The target is the trafficking protein particle complex subunit 2-like protein from Plasmodiidae, or possibly one domain of it. The site combines a helical face, bearing aromatic, aliphatic and charged side chains, with a neighbouring strand and loop.

Target sequence: MAIKSLCYLGEDDDILFFYSTEKSDELSSRFSVFAALDNLKKLTQSSEKKTEPYVGCIGVNLSLFSAYKNYAYVVKAIGLKIILTLDDSKNKYTDDMLKSIFLKLHQIYVDAVCNPFYADRLESDAFAKKIKKLIETS

Starting design, a 90-residue minibinder: SKKLSNDEIIDRAIFQVKKAAKVLNRKGISKDDIDLVFEAIEKILKEFVGNLPSDARKMLDNLVDEALDDIKDPKIKKKLKKRLKKVFEN

Structure prediction before any mutation:
Amino acid sequence: MAIKSLCYLGEDDDILFFYSTEKSDELSSRFSVFAALDNLKKLTQSSEKKTEPYVGCIGVNLSLFSAYKNYAYVVKAIGLKIILTLDDSKNKYTDDMLKSIFLKLHQIYVDAVCNPFYADRLESDAFAKKIKKLIETS
Amino acid sequence: SKKLSNDEIIDRAIFQVKKAAKVLNRKGISKDDIDLVFEAIEKILKEFVGNLPSDARKMLDNLVDEALDDIKDPKIKKKLKKRLKKVFEN
Repeated sequence: MAIKSLCYLGEDDDILFFYSTEKSDELSSRFSVFAALDNLKKLTQSSEKKTEPYVGCIGVNLSLFSAYKNYAYVVKAIGLKIILTLDDSKNKYTDDMLKSIFLKLHQIYVDAVCNPFYADRLESDAFAKKIKKLIETS
Repeated sequence: SKKLSNDEIIDRAIFQVKKAAKVLNRKGISKDDIDLVFEAIEKILKEFVGNLPSDARKMLDNLVDEALDDIKDPKIKKKLKKRLKKVFEN
């Protein structure tokens, strides 16, 4: 599976939700995302006009066995950042496919926070199951 | 996949340690984030060290010590240097 991890970040770069496909990698994956935020801030600070939320690759993390690339999607109006980490050796996703995945992730977030009948927070089992299903079918 | 050379393993380990140092220099970094960085870099470095022979481990030990000098806060630098030294002990 090419997707290593997925992270939702809030306005102050607080982690709203983190998913790792391998539990043993979660700590190093969280560090990798956290370390990449400086470059994301540089890439997103320069525009006064509406920009596409898809930022693309914001950095690379070199492990013993693989190179992992971090891809970002930023919704400035609500202070939301979504980060996907991909194993570059297994990655078959084009930019258009990643945009489609990010749009679905954005919609899942909106449904969770804006729907008055959606009682579950981002940390709920129901939210986590939706994310896991999307990652597994992508 | 090909096995990494000792030099490649060392380069990747130093890359990670330098990223940790840069994160630890952020203004307003929280205690929880410092703890996360300490735990993560210790785990990462243990994996790299475990894939090196003893001569290469000594070289990495010295390079890690040098890379940690990039940390500006002397209390954080001292704590992390002490913690990572244990990774290289027999």

The binder's first helix runs along target Val60 to Leu64 and reaches Phe31, Phe34 and Ala35, while its second lies mainly against target Leu27, Arg30 and Phe31. All structures and binding outcomes here are computed by a model, and none is measured experimentally. Each candidate is made from the best design so far, called the baseline, and edited positions always belong to the binder.

Judged against the baseline, aspartate in place of Glu39 confers essentially no change in predicted binding. Both side chains rest against target Leu27 from the second helix, so this contact appears to tolerate a shorter acid. The edit is not kept.

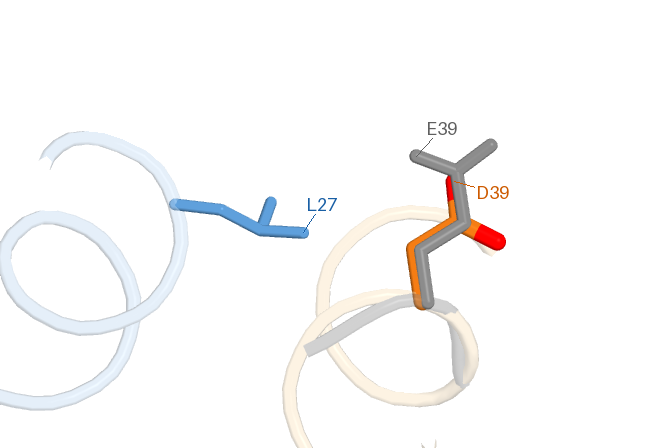
Aspartate in place of Glu39 beside target Leu27, with the old side chain gray, the new one orange and target residues blue. Only one of the repeated predictions is pictured each time, with dashes for its possible hydrogen bonds; the description keeps to bonds found in a majority of the models.

The candidate with methionine in place of Ile41 and glutamine in place of Lys43 is a better predicted binder than the baseline. Ile41 has no consistent target contact, whereas the longer, flexible methionine reaches target Phe31. Position 43 trades a hydrogen bond to the backbone of target Ser24 for packing against Leu27. Added nonpolar contact may explain the gain, though neither edit can be credited alone. Both enter the baseline.

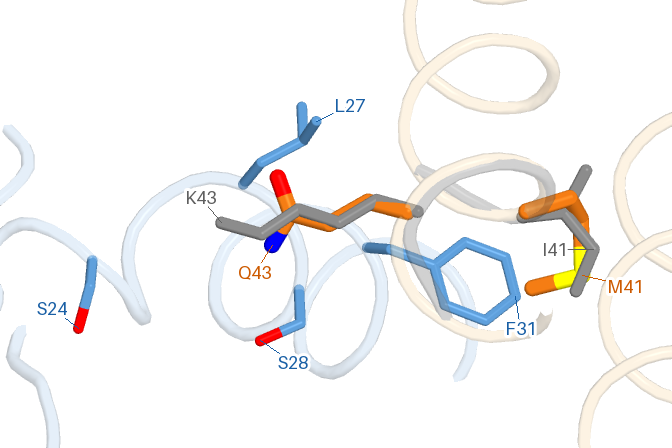
Methionine in place of Ile41 and glutamine in place of Lys43, with target Ser24, Leu27, Ser28 and Phe31.

With aspartate in place of Phe15 and phenylalanine in place of Gln16, predicted binding comes out far weaker than for the baseline. Asp15 gives up the aromatic contact with target Leu62. Phe16 meets target Phe31 but cannot make glutamine's hydrogen bonds to Asn61 and the Leu62 backbone. Binder Met41 and Glu47 also lose their packing, and new hydrogen bonds from Lys19 and Arg26 apparently do not compensate.

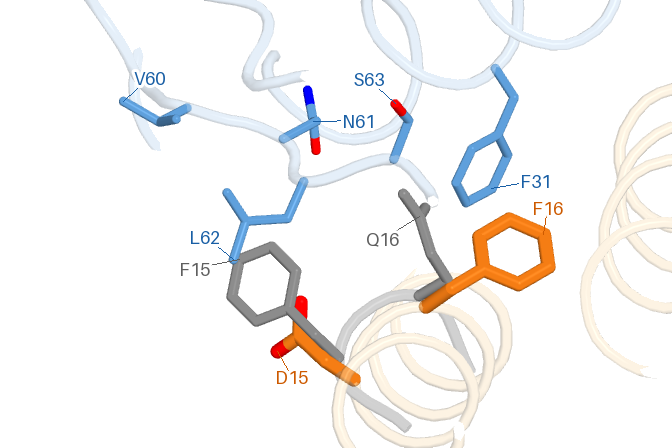
Aspartate in place of Phe15 and phenylalanine in place of Gln16, with target Phe31, Asn61 and Leu62.

For isoleucine in place of Val23, modelled binding is lower. The larger side chain keeps valine's contacts with target Phe34 and Ala35 and adds Phe31. Elsewhere, binder Leu36 gains target Leu27 and binder Phe48 loses target Ser63, changes that do not clearly explain the decline.

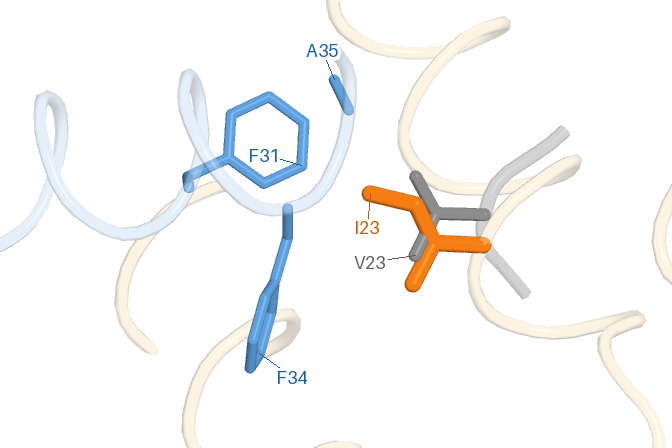
Isoleucine in place of Val23, with target Phe31, Phe34 and Ala35.

Relative to the baseline, tyrosine in place of Arg26 confers greatly diminished predicted binding. From the loop between the helices, arginine hydrogen-bonds to the backbone of target Phe34 and forms a salt bridge with Asp38. Tyrosine preserves the backbone bond but merely lies against Asp38, so the missing charge pair is the likely cost.

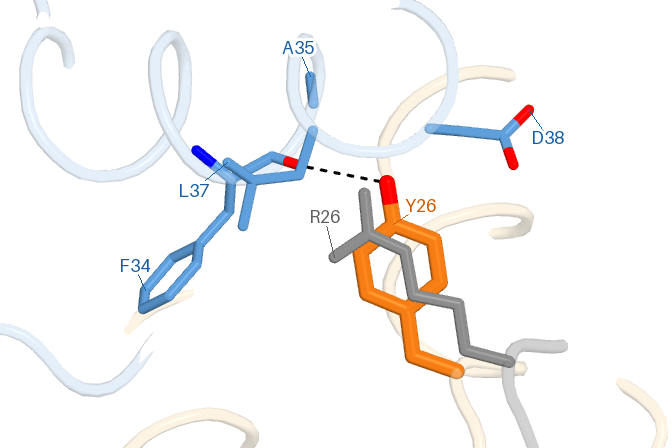
Tyrosine in place of Arg26, with target Phe34, Ala35, Leu37 and Asp38.

The candidate with lysine in place of Arg26 and alanine in place of Leu36 is predicted to be a much worse binder than the baseline. The model cannot place it reliably on the target. Lysine keeps the charge but lacks arginine's branched hydrogen-bonding group, and alanine removes most of the side chain that meets target Arg30. Either could contribute.

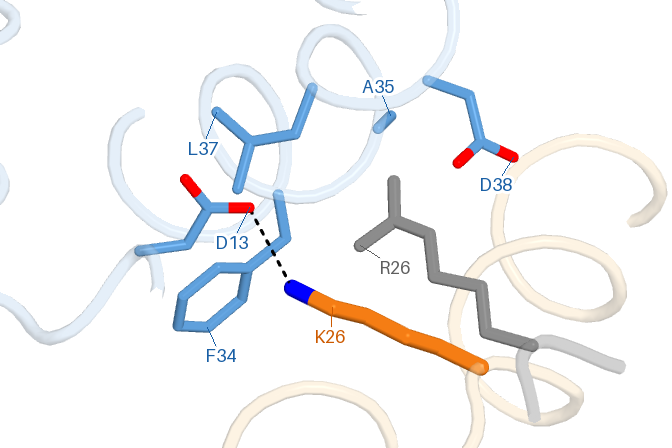
Lysine in place of Arg26, with target Asp13, Phe34, Leu37 and Asp38.

With valine in place of Ala20, computed binding comes out far weaker. Both residues touch target Phe31, but with valine, binder Met41 loses that ring and Gln16 loses its hydrogen bond to target Asn61, although Lys19 gains one. The branched side chain probably crowds a space suited to a methyl group.

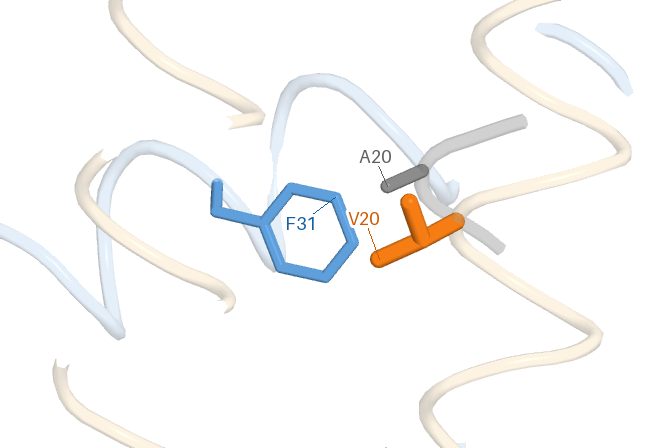
Valine in place of Ala20, facing target Phe31.

For tyrosine in place of Phe48, predicted binding is lower. Phenylalanine lies against target Ser63 and Leu64, while tyrosine keeps Leu64 and hydrogen-bonds to the Leu62 backbone. Binder Lys19 also shifts its hydrogen bond from the target's Val60 backbone to Asn61. The new bond may not repay the cost of removing a hydroxyl from water.

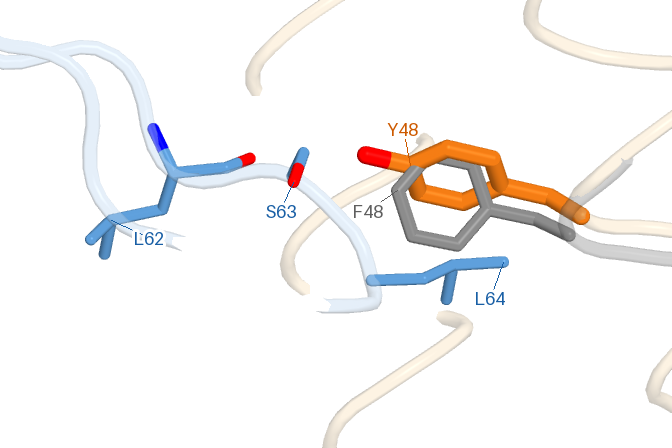
Tyrosine in place of Phe48, with target Leu62, Ser63 and Leu64.

Against the baseline, glutamate in place of Arg12 together with methionine in place of Glu39 confers sharply diminished predicted binding. No dependable bound arrangement emerges. Arg12 lies along target Leu62 and hydrogen-bonds to the Ser63 backbone, a donor role that glutamate cannot fill. That is a plausible cause, but the change beside target Leu27 at position 39 cannot be excluded.

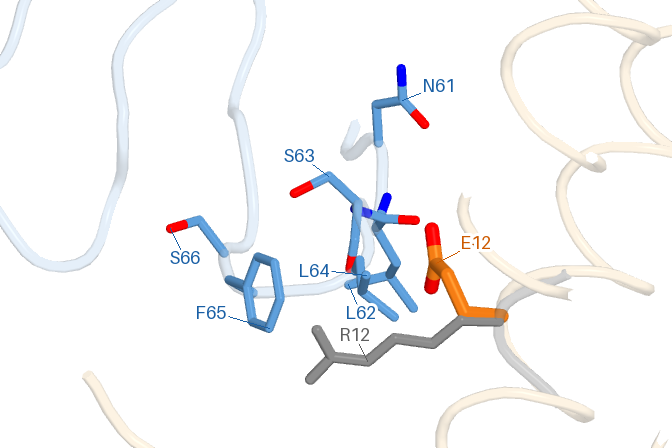
Glutamate in place of Arg12, laid onto the baseline's pose, with target Asn61 through Ser66.

The candidate with isoleucine in place of Phe15 and histidine in place of Arg26 is a far worse binder than the baseline in the model. Isoleucine does not sustain the contact with target Leu62. Histidine hydrogen-bonds to target Asp38, but the salt bridge and the Phe34 backbone bond are gone. Both losses may matter.

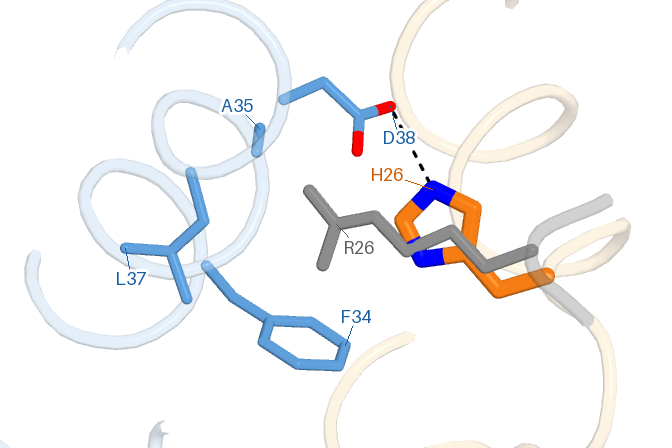
Histidine in place of Arg26, with target Phe34, Ala35, Leu37 and Asp38.

With leucine in place of Ala40, predicted binding comes out much weaker, and the binder's placement becomes uncertain. Alanine sits against target Leu27 and Phe31, where a larger side chain could hold the helices apart.

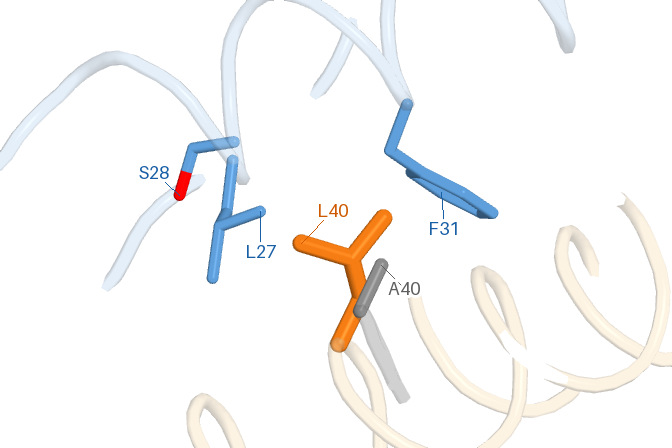
Leucine in place of Ala40, with target Leu27, Ser28 and Phe31.

For asparagine in place of Gln16 and tyrosine in place of Gln43, modelled binding is about steady. The shorter amide retains the hydrogen bond to the target's Leu62 backbone but loses Asn61. Tyr43 keeps target Leu27 and adds a bond to the Ser24 backbone. The edits may each be neutral or may offset one another, and neither is kept.

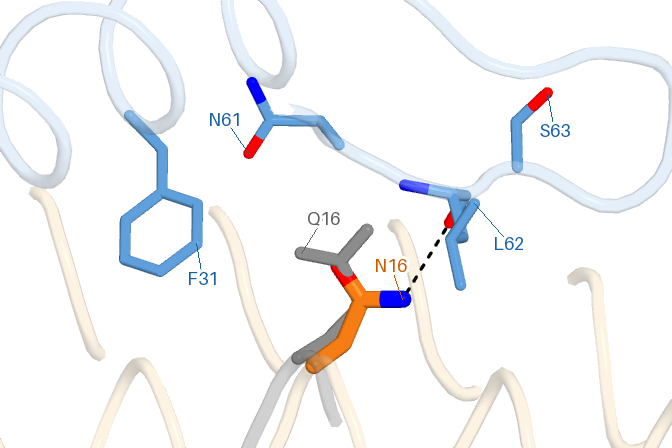
Asparagine in place of Gln16, with target Phe31, Asn61, Leu62 and Ser63.

Judged against the baseline, isoleucine in place of Ala40 confers greatly diminished predicted binding. As with leucine, the model finds no trustworthy placement. The shared result suggests that the space by target Leu27 and Phe31 is too small for either shape.

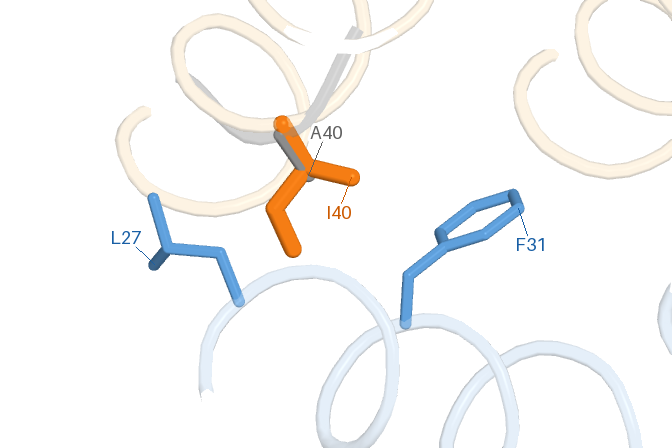
Isoleucine in place of Ala40, with target Leu27 and Phe31.

The candidate with phenylalanine in place of Leu36 is a better predicted binder than the baseline. Leucine contacts only target Arg30, whereas the ring also spreads across Leu27, Phe31 and Phe34. Fuller coverage of this largely hydrophobic face probably outweighs the loss of binder Leu4's contact with target Leu64. The edit joins Met41 and Gln43 in the baseline.

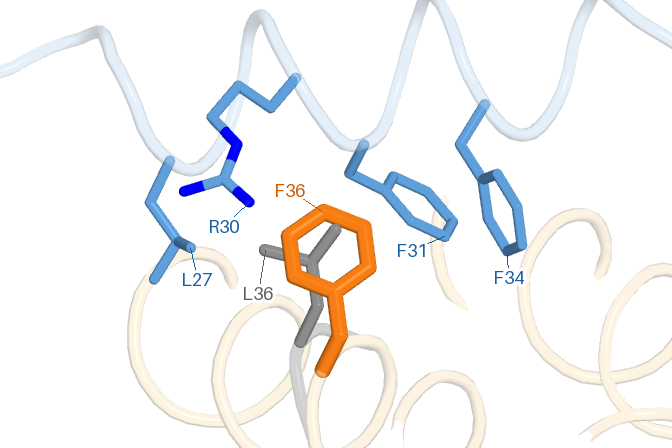
Phenylalanine in place of Leu36, with target Leu27, Arg30, Phe31 and Phe34.

With isoleucine in place of Val23, now alongside Phe36, predicted binding comes out weaker than for the baseline. Isoleucine again adds target Phe31 to Phe34 and Ala35, while binder Val37 loses Phe31 and Ile44 gains it. The extra bulk may rearrange packing around that ring without improving the fit.

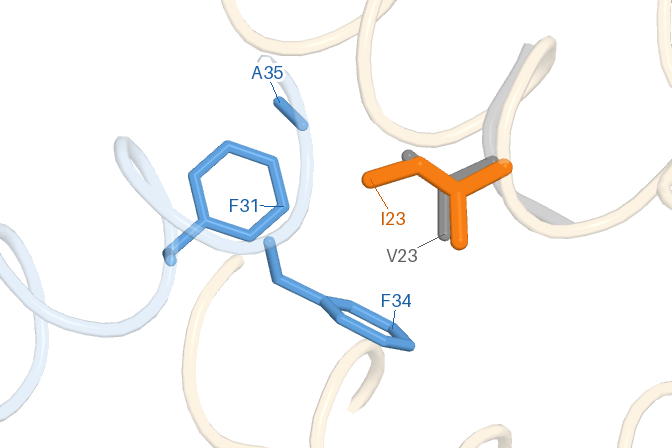
Isoleucine in place of Val23 on the Phe36 baseline, with target Phe31, Phe34 and Ala35.

For aspartate in place of Phe15 and lysine in place of Arg26, computed binding is lower. Asp15 loses phenylalanine's contacts with target Asn61 and Leu62. Lysine only grazes target Asp13, Phe34, Leu37 and Asp38, making neither the salt bridge nor the backbone bond, and binder Val23, Val37 and Ile44 also shed contacts. Positive charge alone seems not to reproduce arginine's interactions, although the effects of the edits cannot be separated.

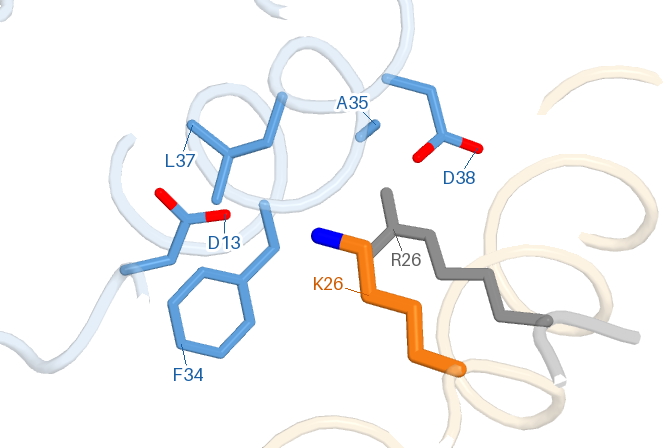
Lysine in place of Arg26 on the Phe36 baseline, with target Asp13, Phe34, Leu37 and Asp38.

Relative to the baseline, histidine in place of Lys19 with isoleucine in place of Ala40 confers much diminished predicted binding. Histidine keeps target Phe31 but loses the hydrogen bond to the Val60 backbone. Ile40 still touches target Leu27 and Phe31, yet binder Phe36 and Glu39 lose Leu27, and Ile44 loses Ser28. This fits crowding at position 40, leaving histidine's share unknown.

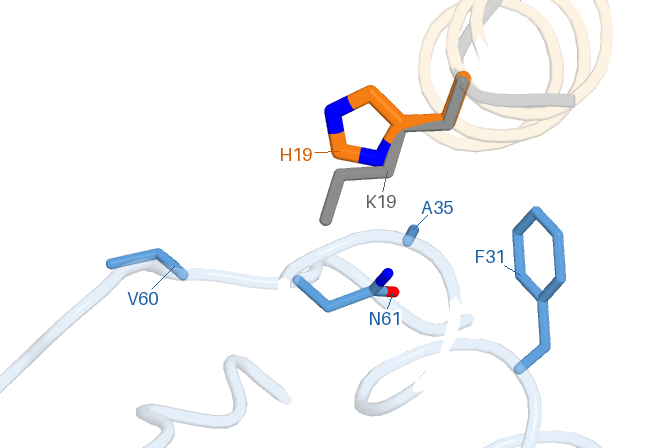
Histidine in place of Lys19, with target Phe31, Ala35, Val60 and Asn61.

The best design overall carries phenylalanine in place of Leu36, methionine in place of Ile41 and glutamine in place of Lys43. It is predicted to bind far better than the starting design, with a confidently modelled interface.

Final sequence: SKKLSNDEIIDRAIFQVKKAAKVLNRKGISKDDIDFVFEAMEQILKEFVGNLPSDARKMLDNLVDEALDDIKDPKIKKKLKKRLKKVFEN

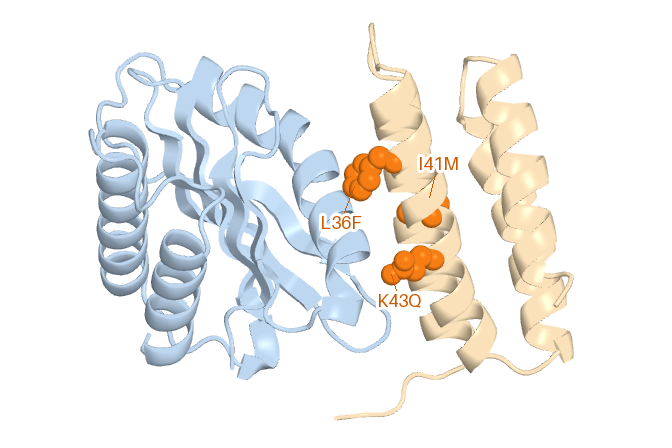
The final complex, with the target pale blue, the binder pale orange and side chains that differ from the start as orange spheres.

The predictions favor a binder that covers target Leu27, Phe31 and Phe34 with closely fitted nonpolar side chains. Binder position 36 benefits from an aromatic ring, and Met41 and Gln43 are favored as a pair. Nearby positions appear to have little spare room, with alanine preferred at 20 and 40 and valine at 23.

Beside this patch, the predictions favor Arg26 paired with target Asp38, and Phe48 rather than tyrosine against target Leu64. Along the target's strand and loop, they support keeping Phe15 on Leu62 and hydrogen-bond donors at 12, 16 and 19, although these positions are changed only in combination with other edits. Position 39 accepts either acid. The changes to avoid are added bulk at 20, 23 or 40, loss of the salt bridge at 26, and removal of side chains that bond to the target's exposed backbone along that strand and loop.